# Nanobody design against a phage ABA sandwich domain-containing protein

Target, a phage ABA sandwich domain-containing protein from Planctomycetota: MSLAFAIDQLYASGWEAIEPKDCQWFDDGRAFPSVHRVSEEFHIAGYTLVIKSVQLFDCYRAEWHDENGVATGAVVGSSECEAAVYALAQLRRNV

Starting nanobody (VHH), numbered sequentially along the chain: EVQLVESGGGVVQPGGSLRLSCVASRISSILGNVAWYRQTPGNQRDWLATIFRSGDYRYADSVKGRFTVSRDNAKNTVYLQMNSLRPEDTALYYCRDFGGNYWGQGTLVTVSS

Co-folded model of the target and the binder:
């Protein structure tokens, strides 16, 4: 899995940057949200997003919990950015 | 099927100007954030500029000060104004709509010295 694939999934979910602020930029000119912006999107949707390294597998796990602390979903990526973007794509797909 | 349609390409002398247009082929397809790219044979597409629904914009360093991106939401059209054109700007120019994830087929710009 790659950042490019995560960005593909995010755009397929209908996500679009509202403004250049809080965006990062991929080599092909696509904007994608910063980890901070993704975390804000989860918060607005009623979740808390936590991203932690999984050192044994050299990857990052993004997990989100509802207002009652119940784990609602998780994804894995090779970087914090990849995990965050993929998590947001998953959240948007399930709405 | 929805497609983007670029227009305004042509042949111009160095130092000249061209204005490219980008519209959706279907009236119901509202443009979102739009980016312009260019491509020469055998190379990947180079990103040039993006204009957001809000009118905010971003340019590649290679075209800052020479190219201006703009939009007319009433006409559902995005423009690329190209000034001070150079032979190295000769390329096929594409627009891409991120709202619906569509590409155009391109419009050719030739800057002959």
């Amino acid at each position: 899995m790659s950042l490019a694939f995560a960005i593909d999934q995010l755009y397929a979910s209908g996500w679009e940057a509202i403004e250049p602020k809080d965006c990062q930029w991929f080599d092909d000119g696509r904007a994608f949200p910063s980890v901070h912006r993704v975390s804000e999107e989860f918060h607005i949707a009623g979740y808390t997003l936590v991203i932690k390294s999984v050192q044994l597998f050299d990857c990052y796990r993004a997990e989100w919990h509802d207002e009652n602390g119940v784990a609602t979903g998780a994804v894995v990526g090779s970087s914090e950015c990849e995990a965050a973007v993929y998590a947001l794509a998953q959240l948007r797909r399930n709405v | 099927e929805v497609q983007l349609v670029e227009s305004g390409g042509g042949v111009v002398q160095p130092g000249g100007s061209l204005r490219l247009s980008c519209v959706a082929s279907r009236i119901s397809s509202i443009l979102g954030n739009v980016a312009w790219y260019r491509q020469t044979p055998g190379n990947q597409r180079d990103w040039l500029a993006t204009i957001f629904r809000s009118g905010d914009y971003r340019y590649a360093d290679s075209v800052k000060g020479r190219f201006t991106v703009s939009r007319d939401n009433a006409k559902n059209t995005v423009y690329l104004q190209m000034n001070s054109l150079r032979p190295e700007d000769t390329a096929l120019y594409y627009c891409r709509d991120f709202g619906g994830n569509y590409w155009g087929q391109g419009t050719l710009v030739t800057v002959s010295s």

All structures and binding outcomes here come from computation, not from experiment.

## R53A + R58Y

In the binder's CDR2, R53 forms a salt bridge with target E16, and R58 lies against target W25. Predicted affinity decreases sharply, so the starting design remains the parent sequence. The variant cannot be placed reliably on the target. Losing the salt bridge is a plausible cause, though either edit could be responsible.

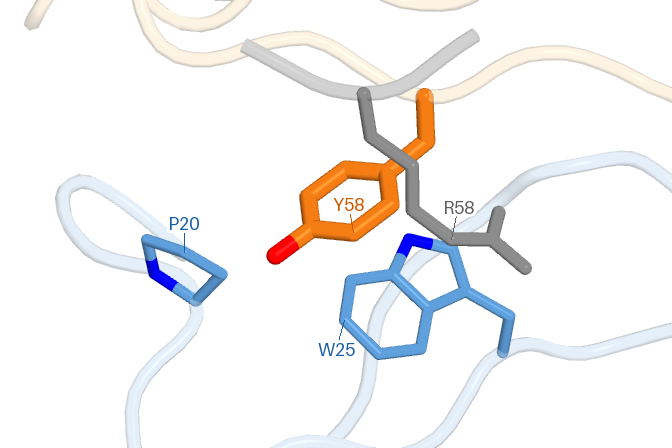
R58Y near target P20 and W25, with the old side chain in gray, the new one in orange and target residues in blue. Throughout, dashed lines are the polar contacts of just the one model drawn; the text counts only contacts that most of the models share.

## R58M + R96E

Binder R58 contacts target W25, while R96 in CDR3 sits near a like charge, target R30. The modelled interaction gets much weaker, and both edits are dropped. No dependable binding position emerges. Reversing the charge at 96 should favor pairing with R30, but any benefit is hidden in this combination.

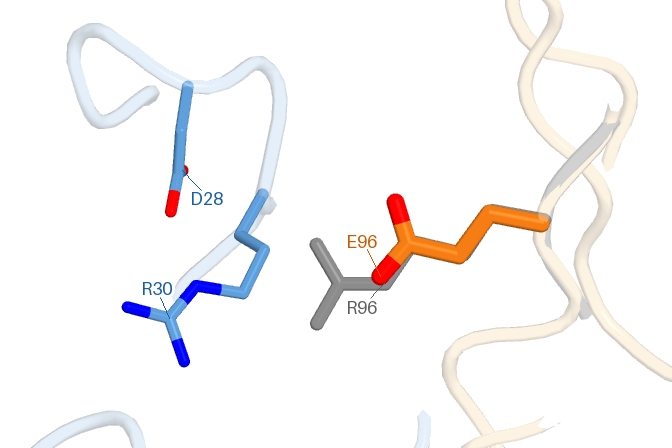
R96E near target D28 and R30, with the variant overlaid on the earlier design's pose.

## S54M + G99R

Binder S54 in CDR2 only grazes target I18, and G99 in CDR3 hardly reaches target E16. Predicted affinity increases, and this variant becomes the parent sequence.

M54 rests against I18, and R99 adds a second salt bridge to E16. Binder T50 gains contact with target W25 and a hydrogen bond to the backbone of target G29, which binder F98 now also touches. Both edits suit their neighbors chemically, but their contributions cannot be separated.

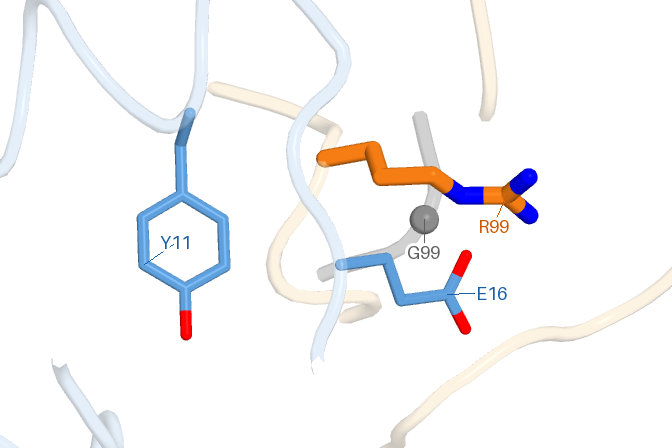
G99R near target Y11 and E16, with the old binder overlaid on the new pose.

## D56A + R58H

These binder CDR2 residues touch target P20 and W25, respectively. The variant is expected to be a weaker binder and is set aside. A56 and H58 keep those contacts, but binder R99 loses its salt bridge to E16, so the cost may arise away from the edited sites.

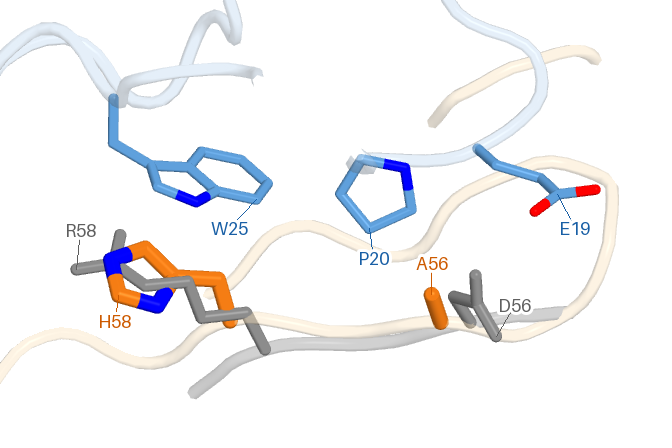
D56A + R58H near target E19, P20 and W25.

## R58G

Binder R58 lies against W25, on a target strand. With glycine there, predicted affinity falls steeply, and the parent sequence stays. The model finds no reliable arrangement for the complex. Removing the side chain probably uncovers the tryptophan and may also loosen CDR2.

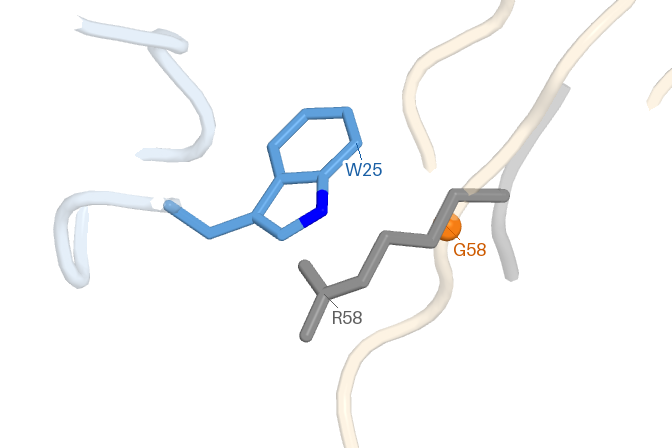
R58G near target W25.

## F52M + F98Y

Binder F52 in CDR2 covers target A17, E19, P20 and W25, while F98 in CDR3 meets target Y11, G29 and R30. This variant is expected to be a far weaker binder and is discarded. Its placement is uncertain, and with two central packing residues changed, neither can be singled out.

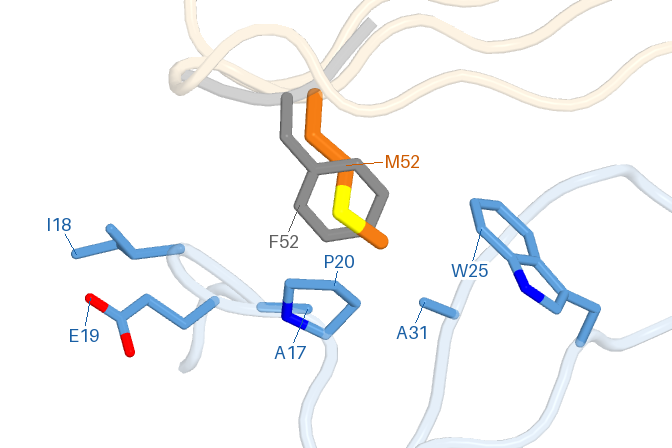
F52M near target A17, I18, E19, P20, W25 and A31.

## G32N

G32 in the binder's CDR1 makes only glancing contact with target E16. The modelled interaction gets weaker, so glycine stays. The variant has no trustworthy pose to inspect. The loop may need glycine's small size or its backbone freedom.

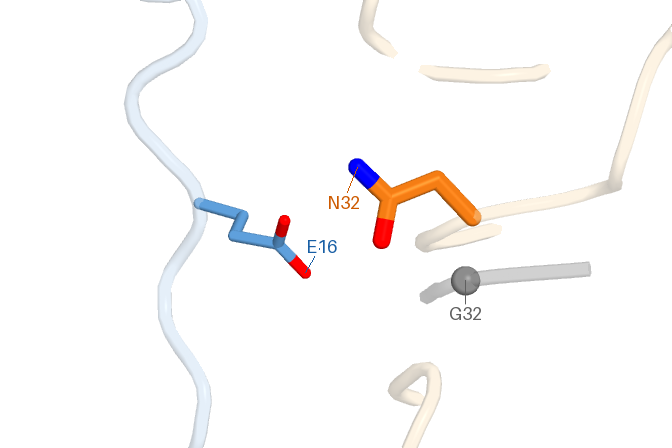
G32N near target E16.

## F52K

Binder F52 sits on the largely nonpolar patch around target A17, P20 and W25. Lysine brings a large decrease in predicted affinity and is not kept. The complex is no longer modelled with confidence. Burying a charge in this patch is probably costly, even with target E19 nearby.

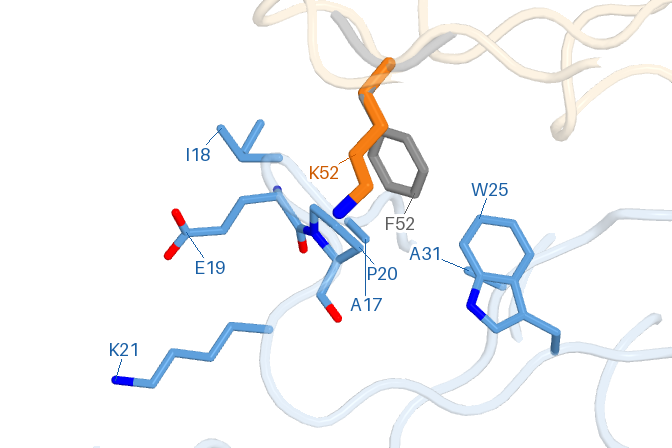
F52K near target A17 through K21, W25 and A31, with the variant overlaid on the earlier design's pose.

## F52L

Binder F52 spans target A17, E19, P20 and W25. With leucine, the modelled interaction gets stronger, and the edit enters the parent sequence.

L52 keeps the contacts with A17, P20 and W25 but not E19. Binder N33 trades its packing against target E16 for a hydrogen bond to target Y11. A smaller side chain that is still hydrophobic may let the surfaces settle together more closely.

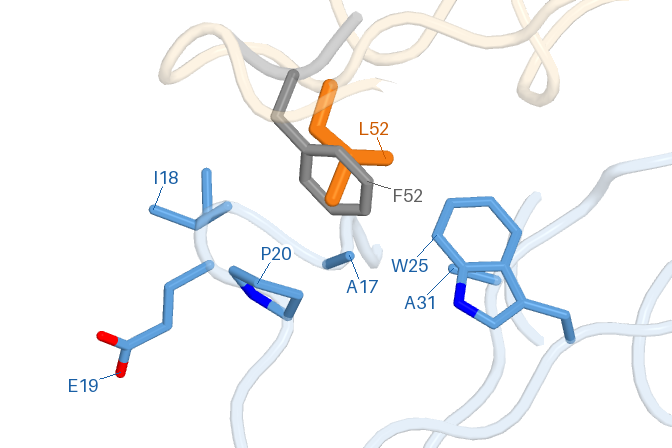
F52L near target A17 through P20, W25 and A31.

## R53Y

Binder R53 supplies one of the salt bridges to target E16. Predicted affinity decreases greatly, and arginine is retained. Y53 makes no consistent contact with the target. Binder N33 also loses its bond to Y11, and F98 its contact with G29, suggesting that the charge pair steadies the wider interface.

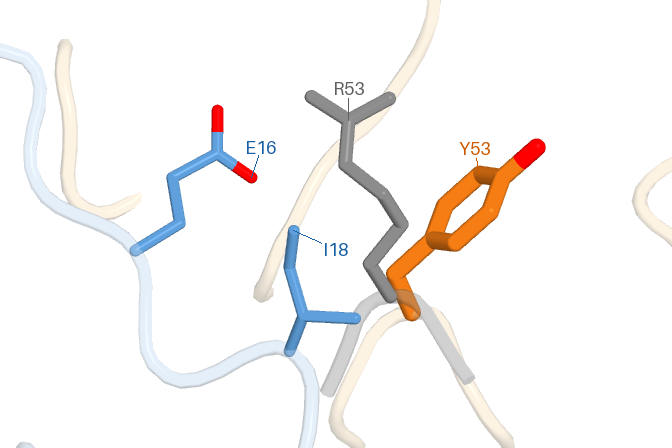
R53Y near target E16 and I18.

## N33T + F98L

Binder N33 in CDR1 hydrogen-bonds to target Y11, and F98 touches target Y11, G29 and R30. A weaker binder is expected, leaving the parent sequence unchanged. T33 bonds to target E16 instead, while L98 keeps Y11 and R30 but misses G29. Either the shifted bonds or the missing aromatic ring could account for the loss.

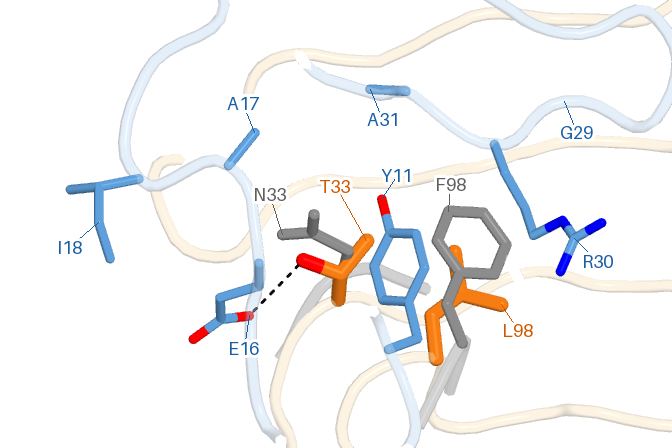
N33T + F98L near target Y11, E16, A17, I18, G29, R30 and A31.

## R58N

Binder R58 rests on target W25. Predicted affinity decreases with asparagine, and the edit is dropped. N58 still touches W25, and binder R96 is no longer close to target R30, so the contacts offer no clear explanation. Arginine's long side chain and flat, charged tip may suit the tryptophan ring better.

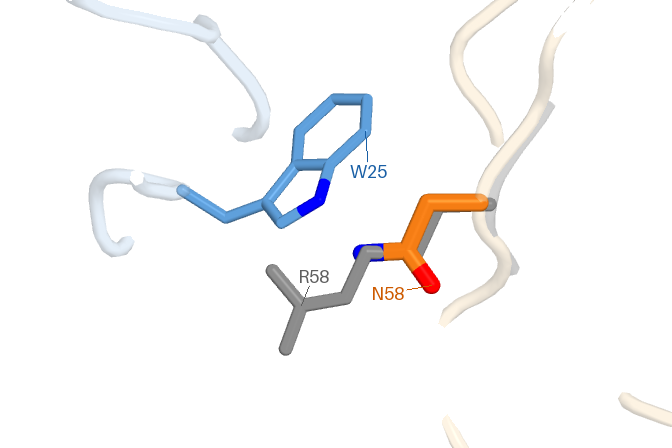
R58N near target W25.

## F98I + R99K

In the binder's CDR3, F98 contacts target Y11, G29 and R30, while R99 touches Y11 and pairs with E16. The modelled interaction weakens greatly, and neither edit is kept. No reliable pose results. Lysine preserves the charge, so side-chain shape probably matters at one or both positions.

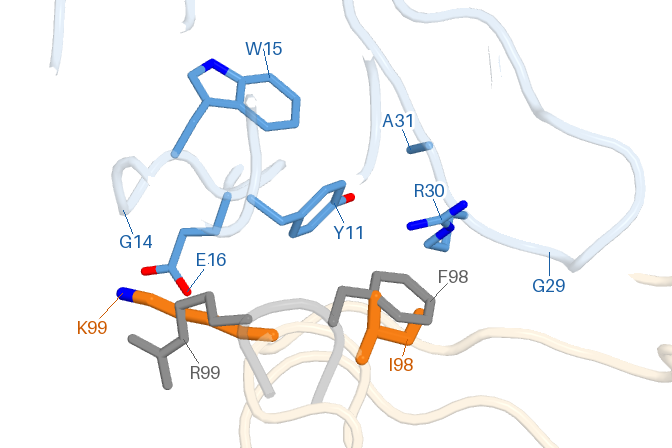
F98I + R99K near target Y11, G14, W15, E16, G29, R30 and A31.

## D56A + F98V

Binder D56 touches target P20, and F98 lies between Y11 on a target helix and G29 and R30 on a strand. The pair is expected to give a much weaker binder and is discarded. The binding position becomes uncertain. Valine may be too short to fill the ring's space, though D56A could also contribute.

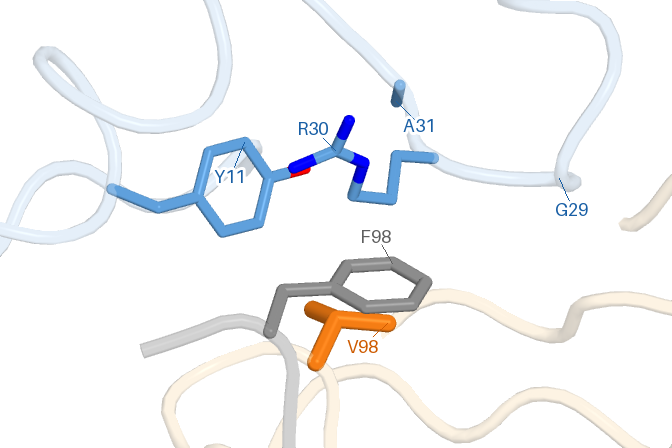
F98V near target Y11, G29, R30 and A31.

## N33D

Binder N33 forms a hydrogen bond with target Y11. Predicted affinity increases with aspartate, making this variant the parent sequence.

D33 leaves Y11, touches target A17 and hydrogen-bonds to the backbone of A17 and I18. Binder L52 and R53 gain contact with I18, and R53 also bonds to it backbone to backbone, while F98 loses G29. A carboxylate is a good acceptor for backbone NH groups, and this closer grip on the loop probably outweighs the like charge of nearby target E16.

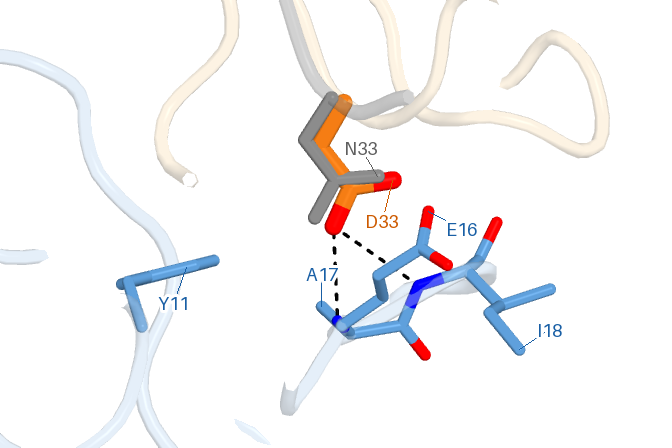
N33D near target Y11, E16, A17 and I18.

## F98Y

Binder F98 now rests against target Y11 and R30. Adding a hydroxyl makes the modelled interaction much weaker, so phenylalanine stays. Y98 touches the same residues, and the contacts do not explain the drop. The hydroxyl may lack room or a bonding partner.

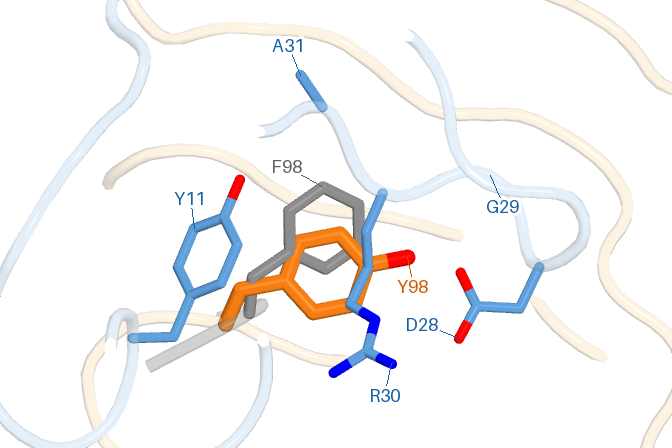
F98Y near target Y11, D28, G29, R30 and A31.

## R96S

Binder R96 sits close to the positive charge of target R30. Serine causes a large decrease in predicted affinity and is not adopted. S96 has no lasting target contact, and binder R99 loses its packing against E16. Despite the apparent repulsion, R96 may help hold CDR3 in shape.

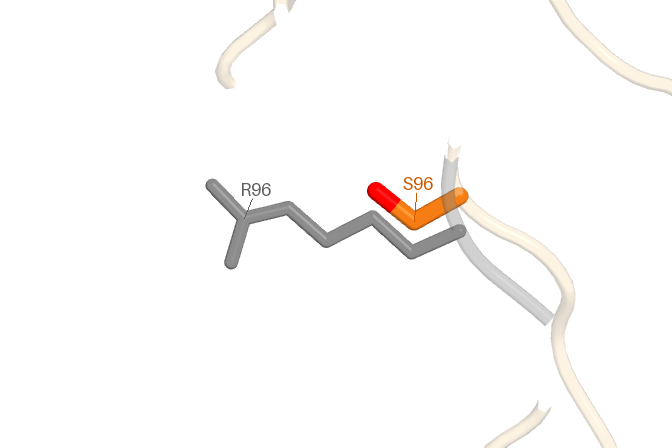
R96S, with no target residue close enough to be drawn.

## R53Y + R58H

Binder R53 pairs with target E16 and holds I18 through packing and a backbone bond, while R58 touches target W25. The variant is expected to be a weaker binder, and the parent sequence stands.

Y53 keeps both I18 contacts and H58 keeps W25, but the salt bridge from position 53 is gone. Binder D33 gains a backbone hydrogen bond with E16, and binder D97 comes near E16's like charge. A poorer charge balance there is a plausible cause, although R58H may share the cost.

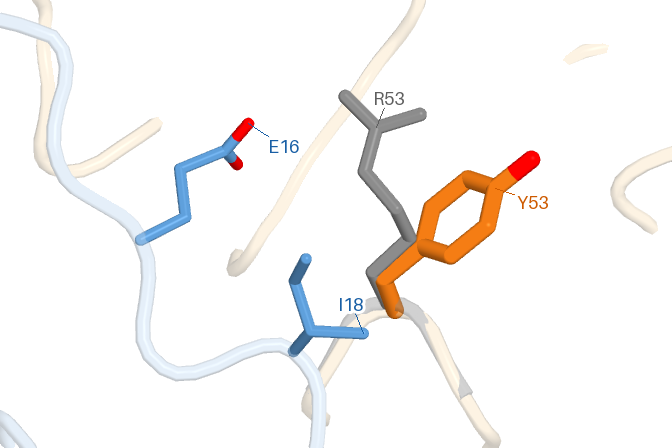
R53Y near target E16 and I18.

## The final design

The best design carries N33D, F52L, S54M and G99R. It is expected to be a much stronger binder than the start, with moderate confidence in the modelled interface.

Final sequence: EVQLVESGGGVVQPGGSLRLSCVASRISSILGDVAWYRQTPGNQRDWLATILRMGDYRYADSVKGRFTVSRDNAKNTVYLQMNSLRPEDTALYYCRDFRGNYWGQGTLVTVSS

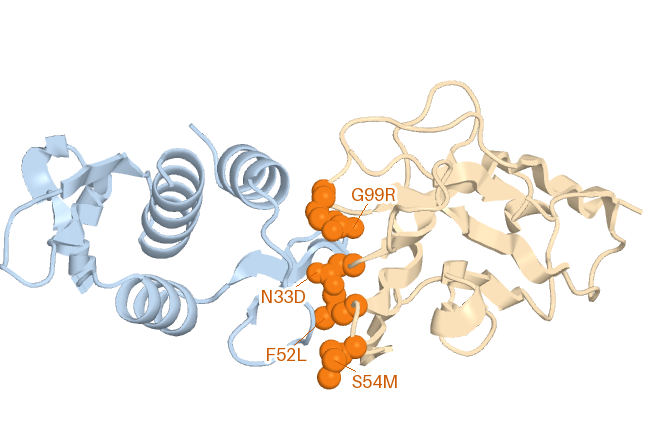
The final complex, with the target in pale blue, the binder in pale orange and side chains that differ from the start as orange spheres.

## What this target wants from a binder

Along the target loop from E16 to P20, the predictions favor arginines at binder positions 53 and 99 to pair with E16, and aspartate at 33 to bond to the backbone of A17 and I18. They favor hydrophobic leucine at 52, reaching from this loop to W25. M54 covers I18, though it and R99 were only introduced together.

Beyond the loop, the predictions favor arginine at binder position 58 against target W25 and phenylalanine at 98 against target Y11 and R30. Binder T50 and the framework residues Y37 and W47 add contacts around target D28 and G29, but were never varied.

The predictions argue against lysine at binder position 52, tyrosine at 53 or 98, asparagine at 32, and glycine or asparagine at 58. They also favor keeping R96: a nearby like charge is not enough reason to remove a residue.